Student: How does an antibody grip a surface where acidic side chains and exposed backbone lie among greasy and aromatic ones?

Tutor: It has to supply polar partners to replace the water it displaces, while fitting against the nonpolar parts. Our target is the PRC barrel domain of ribosome maturation factor RimM from Thiobacillus denitrificans. All structures and binding outcomes here come from calculation, and none from measurement.

Student: The target sequence is ENEFYWSDLIGLTVMNREGVELGKVDSLMESGAHDLLVVKGRREHLIPFVAAFVGKVDLAGGTVEVDWGEDY

The starting Fv is VH: QVQLPESGPRLVKPSETLSLTCSVSGESINNQYYMWTWIRQHPGKGLEWIGNILPSGYTDYSPSLKTRLTISIDTSKNQFYLRLNSATAADTAVYYCARSPLYPAYPSGKQDLSVVWGQGTTVTVSS VL: DIVMTQSPLSLPVTPGEPASISCRSSQSLLRRSGRTYLDWYLQKPGQSPQLLIYLASYRASGVPDRFSGSGSGTYFTLKISRVEAEDVGVYYCMQDVQSPYTFGQGTKVEIK

Computed backbone of the complex, before any changes:
Amino acid sequence: ENEFYWSDLIGLTVMNREGVELGKVDSLMESGAHDLLVVKGRREHLIPFVAAFVGKVDLAGGTVEVDWGEDY
Amino acid sequence: QVQLPESGPRLVKPSETLSLTCSVSGESINNQYYMWTWIRQHPGKGLEWIGNILPSGYTDYSPSLKTRLTISIDTSKNQFYLRLNSATAADTAVYYCARSPLYPAYPSGKQDLSVVWGQGTTVTVSS
Amino acid sequence: DIVMTQSPLSLPVTPGEPASISCRSSQSLLRRSGRTYLDWYLQKPGQSPQLLIYLASYRASGVPDRFSGSGSGTYFTLKISRVEAEDVGVYYCMQDVQSPYTFGQGTKVEIK
């Protein structure tokens, strides 16, 4: 489901499923067949913007859940 | 300089598993700005993309091979692997591994936008 | 699958003369960013392929400026302004806009 504009995602706090804050969405970037969620926090994470990795987007609460390791 | 030698058995019997290793030297395979790719070239023919893997383990497979195909990565060994089950004569080819930019962000500043290829290894599937 | 069709499949050339290879895709290679995901590769005799052009028109590092790429949408051209002997080999276009990534059949360039 692609019902969100990319600009709506900028600045959201990215939480992994272990409850760890990975950072904030800095941008989305096109990569051939896939788009990448660029997350900046303690380090940069390039997360494929697909259902396998990106879960609930809570615009009102300002968060997006990902299945992503903090050490990736 | 980055090198990507391919290794594995050069002769595979029909119905058995084709297994190859790509050993990456000159840089860490755990680099989120690159994806790691297998491509093959059938005798006297052109190039066929097999699939990609990211350091995270995320894979993208050619649909024609997907049911028989596993690509995996071991960042501690700086290697990634190809397994193709139920081999047939149609799998006879030169197999290449390659390092591709995950995103060609021109201008990016974070990666070399070149694609680095291994030298290729010939695998023959024959009884 | 996006079908990539090259023309010609064989291109005999005379050194010093220009050469041109075309590539057509069965679907547009343009994404919403305005980027066109079309690459050109050269496989010299006995070697692995090497990237010449990415995103339709950008030369890869170390590629001489006699090579240029153009086109968008579904029709693309690789031009060599003055062919040199070391330019022989098989040229492939490839799309990476949609999985599975696909190559053209190749254009064999050789000295006549």

Tutor: Numbering runs sequentially along each chain. Antibody residues carry VH or VL, and the rest are the target's. Each step is compared with the parent, the best design so far.

Student: What does VL D96->Y do?

Tutor: Predicted binding is unchanged. This CDR-L3 position only grazes G32 and A33 with either side chain, so the ring finds little to grip. VH Y58 loses its hydrogen bond to H34 at no evident cost. The parent stays.

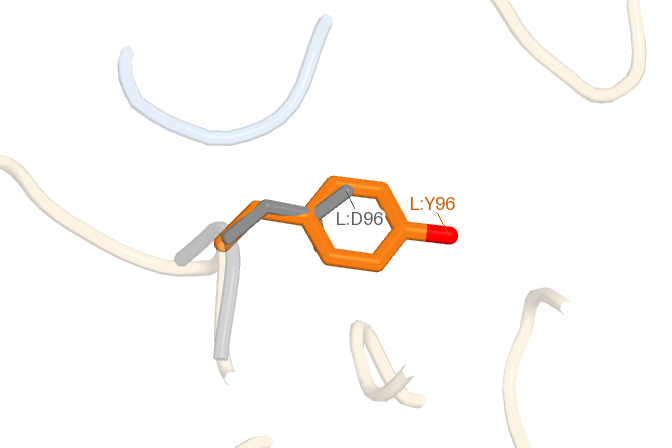
VL D96->Y, with no target residue near enough to draw; close-ups show old side chains in gray, new ones in orange and target residues in blue. Only one of the repeated predictions is pictured each time, with dashes for its possible hydrogen bonds; a bond that most other predictions lack is treated as absent in the text.

Student: And VH D60->K/VL S33->V?

Tutor: Predicted affinity falls sharply, and the pair is dropped. VL S33 in CDR-L1 hydrogen-bonds to E30 through both backbone and side chain, while VH D60 in CDR-H2 brushes H34. The variant has no reliable modelled placement. Valine's lack of a hydroxyl could matter, as could the charge reversal, but we cannot separate them.

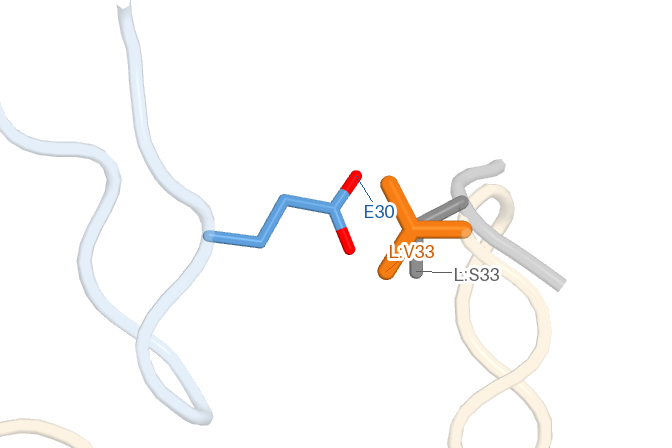
VL S33->V beside target E30.

Student: What about VH Q32->D?

Tutor: It is disfavored by the calculation. The CDR-H1 glutamine hydrogen-bonds to the backbone of E44 and L46 and rests against L46. Aspartate hardly reaches either, and the VH Y58 bond to H34 also goes. A shorter, negative side chain with no donor probably suits this strand poorly, so glutamine stays.

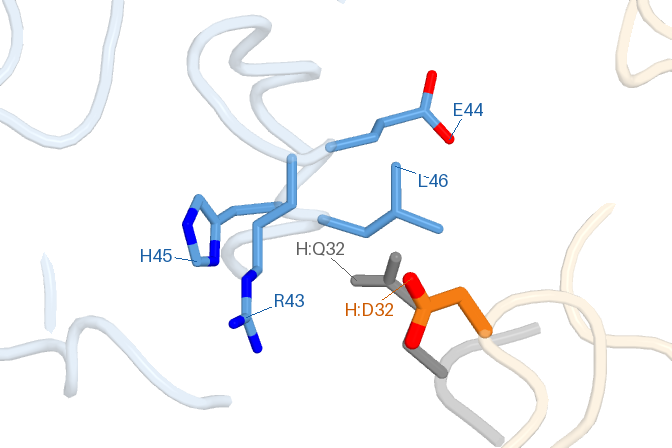
VH Q32->D with target R43, E44, H45 and L46.

Student: Suppose we make VH S56->N/VL S99->E.

Tutor: The predicted effect is neutral. In CDR-H2, asparagine extends serine's contact with W68 to F53 and Y72. In CDR-L3, glutamate lies against A33, which serine only skimmed, and hydrogen-bonds to H34, while VH Y58 loses its own bond there. Gains and losses may cancel, and neither swap is kept.

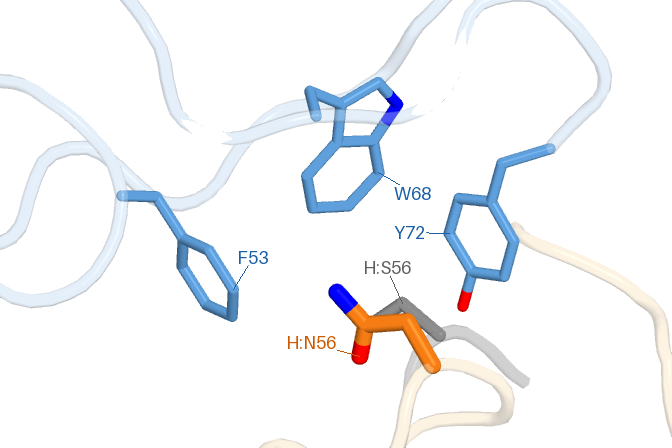
VH S56->N with target F53, W68 and Y72.

Student: How does VL S99->L fare?

Tutor: Predicted affinity rises greatly, making this the new parent. Leucine settles against A33. VH D60 now contacts and hydrogen-bonds to H34, and VH L102 reaches L46, though VL Y37 leaves G32. Glutamate also reached A33, so contact alone may not suffice. A nonpolar partner plausibly suits alanine's methyl group better, and the wider adjustments may contribute.

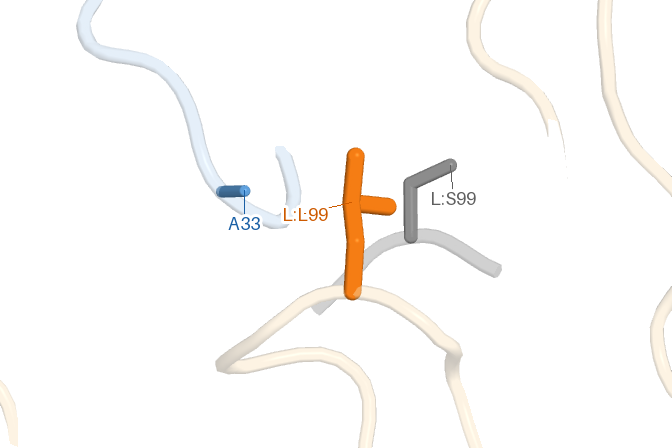
VL S99->L beside target A33.

Student: What happens with VL Y101->Q?

Tutor: Predicted binding is reduced. This CDR-L3 tyrosine covers G32 and A33 and hydrogen-bonds to the A33 backbone, whereas glutamine makes no lasting contact. Neighbors shift too: VH M35 gains contact with H34 as VH Y58 and VH D60 lose it. A flat ring probably fits this small-residue loop better than a flexible amide. We keep tyrosine.

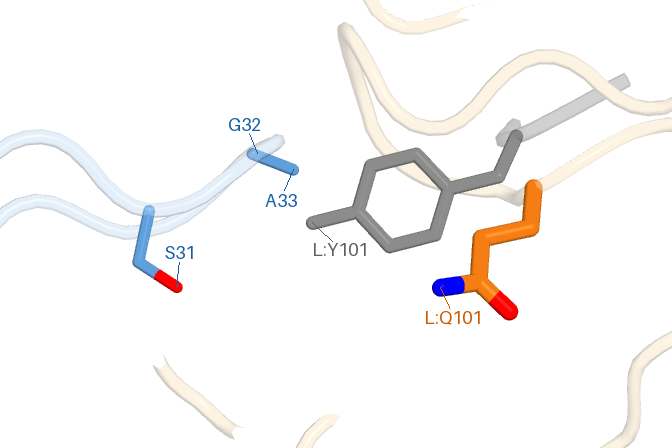
VL Y101->Q with target S31, G32 and A33.

Student: And VH P55->F?

Tutor: It is expected to enhance affinity, and joins the parent. The CDR-H2 proline has no consistent target contact, but phenylalanine lies against W68 and Y72, while VH S56 gives up W68. Burying one aromatic ring against others is the likely benefit.

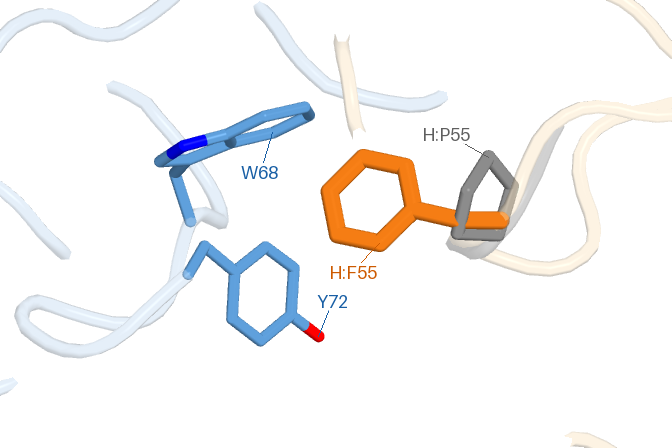
VH P55->F with target W68 and Y72.

Student: What comes of VH Y33->M/VH Y103->M?

Tutor: Predicted affinity holds level, so the parent stands. Methionine at VH 33 keeps L46 but loses tyrosine's hydrogen bond to E44. At VH 103 in CDR-H3, it adds L36 and L46 to the existing M29 contact, and VL R31 gains a salt bridge with D35. These gains may offset the lost bond.

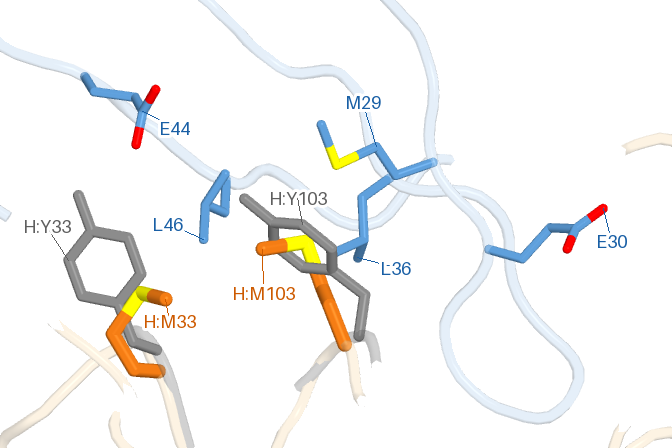
VH Y33->M/VH Y103->M with target M29, E30, L36, E44 and L46.

Student: How about VL R31->W?

Tutor: The predicted effect is strongly negative, and the swap is discarded. The CDR-L1 arginine lies along E30 and hydrogen-bonds to the G32 backbone. Tryptophan touches E30 and A33 but loses that bond, and VL R32 and VL S33 both lose backbone bonds to E30. Despite some new VH contacts, a bulky neutral ring seems to disrupt the network around this acidic patch.

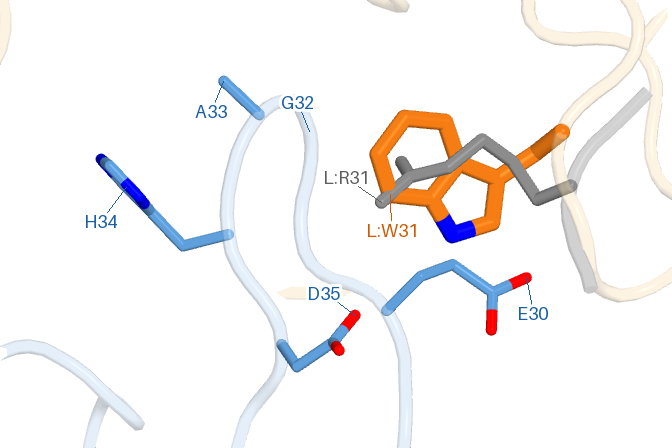
VL R31->W with target E30, G32, A33, H34 and D35.

Student: What does VH K110->R give?

Tutor: Predicted binding stays about the same. Neither side chain at this CDR-H3 position engages the target steadily, and the charge is conserved. Lysine remains.

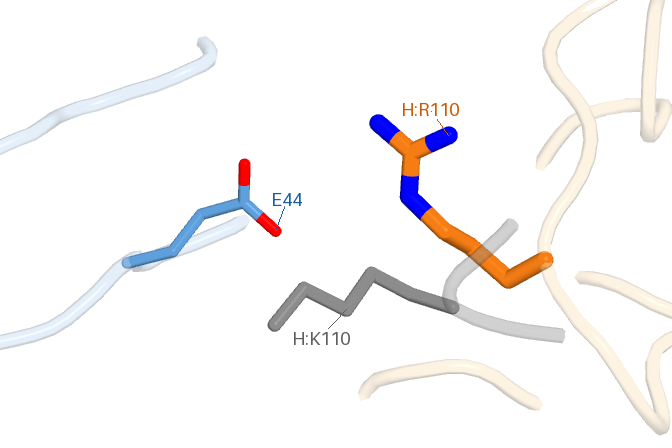
VH K110->R near target E44.

Student: And VL R35->K?

Tutor: The calculation shows no real preference, so arginine remains. This CDR-L1 position has no persistent contact either way, and a new touch between VH Q32 and H45 brings no apparent benefit.

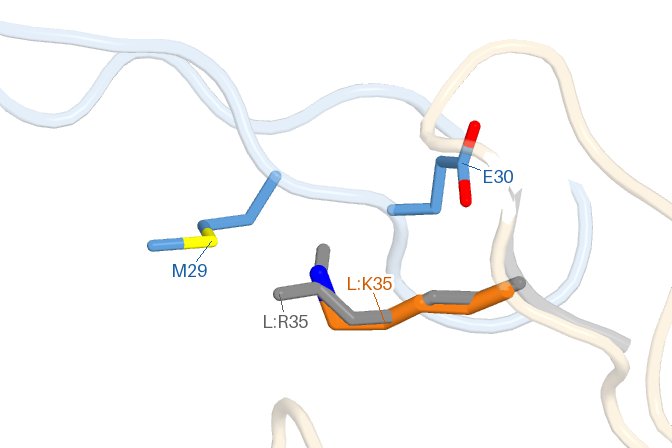
VL R35->K near target M29 and E30.

Student: What about VH S56->T/VH Y103->S?

Tutor: The pair is favored by the calculation, and both enter the parent. Threonine at VH 56 broadens serine's contact with F53 to include W68 and Y72. Serine at VH 103 retains M29 and adds a hydrogen bond to the E30 backbone. Either could be responsible. Asparagine reached the same aromatics in a pair with no predicted gain, so touching them is no guarantee.

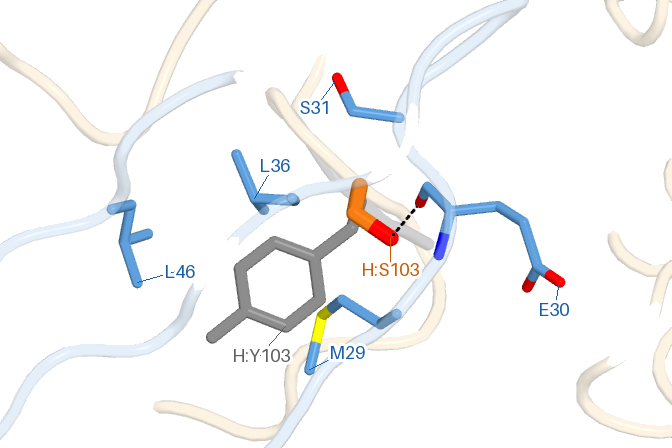
VH Y103->S with target M29, E30, S31, L36 and L46.

Student: How does VH L54->P turn out?

Tutor: It is expected to reduce affinity, so leucine stays. Its faint touch on P48 disappears, and VH L102 stops resting against S31. Those small losses hardly explain the result; proline may distort the backbone leading into the CDR-H2 contacts.

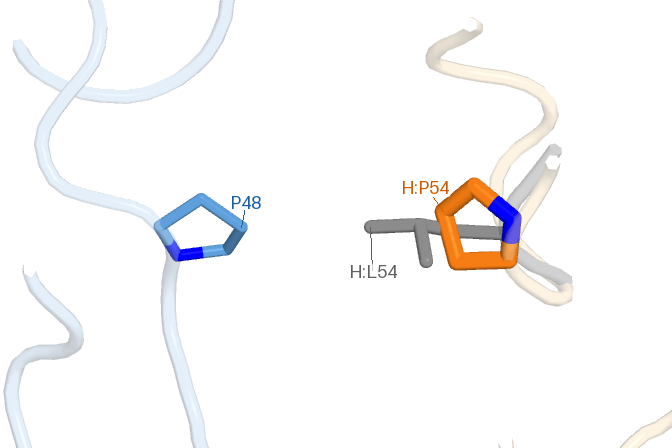
VH L54->P beside target P48.

Student: And VH Y106->L?

Tutor: Predicted affinity is essentially unchanged, and we keep the parent. The CDR-H3 tyrosine contacts M29, E44 and L46 and hydrogen-bonds to E44. Leucine retains only M29 and L46, suggesting that nonpolar cover matters more here than that bond.

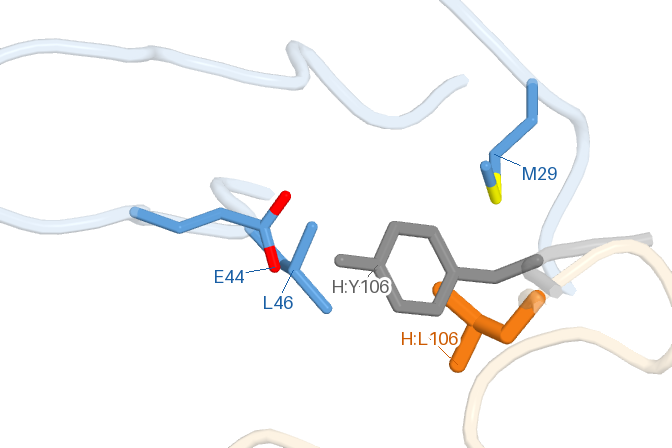
VH Y106->L with target M29, E44 and L46.

Student: What follows from VH F55->I/VH Y106->M?

Tutor: Predicted affinity falls, and both are dropped. Isoleucine at VH 55 loses W68 and Y72, while methionine at VH 106 holds only M29. The earlier predicted gain from phenylalanine makes its removal a suspect, but methionine also lacks the L46 contact that leucine kept, so both may contribute.

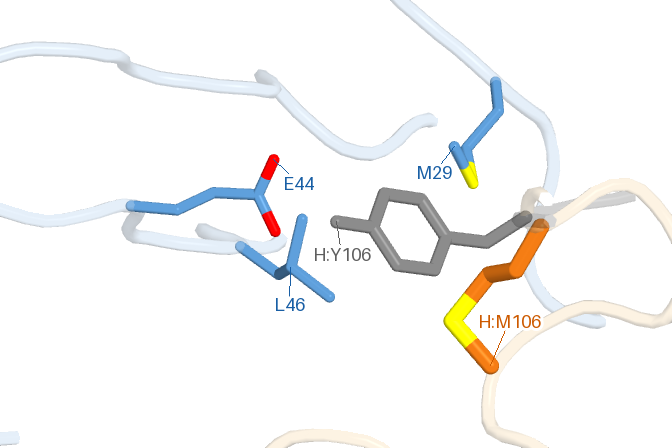
VH Y106->M with target M29, E44 and L46.

Student: Which design comes out best?

Tutor: The one carrying VH P55->F/VH S56->T/VH Y103->S/VL S99->L. Its predicted binding is greatly improved over the start, and its interface is modelled with confidence.

Its sequence is VH: QVQLPESGPRLVKPSETLSLTCSVSGESINNQYYMWTWIRQHPGKGLEWIGNILFTGYTDYSPSLKTRLTISIDTSKNQFYLRLNSATAADTAVYYCARSPLSPAYPSGKQDLSVVWGQGTTVTVSS VL: DIVMTQSPLSLPVTPGEPASISCRSSQSLLRRSGRTYLDWYLQKPGQSPQLLIYLASYRASGVPDRFSGSGSGTYFTLKISRVEAEDVGVYYCMQDVQLPYTFGQGTKVEIK

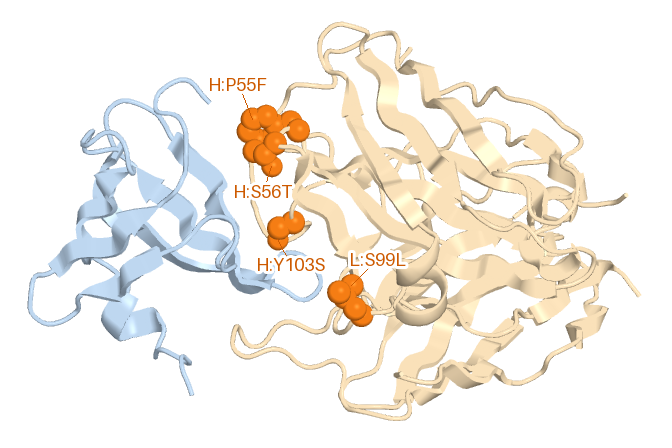
The final complex, with the target pale blue, the binder pale orange and side chains that differ from the start as orange spheres.

Student: So what does this target want from a binder?

Tutor: Around E30 and D35, the predictions favor polar and positive partners: arginine at VL 31, within a network that includes VL R32, VL S33 and VL Y37. At the G32 and A33 loop they favor leucine at VL 99 and tyrosine at VL 101, with VH D60 bonding to nearby H34. The aromatic patch of F53, W68 and Y72 suits a ring at VH 55, flanked by VH T56 and VH Y58.

The backbone of E44 and L46 suits the long neutral amide of VH Q32. The nonpolar surface of M29, L36 and L46 is covered by VH L102 and by tyrosine or leucine at VH 106, while a small serine at VH 103 can reach the E30 backbone.

The predictions argue against tryptophan at VL 31, aspartate at VH 32, glutamine at VL 101 and proline at VH 54, and against the pairs VH D60->K/VL S33->V and VH F55->I/VH Y106->M. The swaps tried at VL 96, VL 35 and VH 110, which make little or no contact, offer no predicted gain.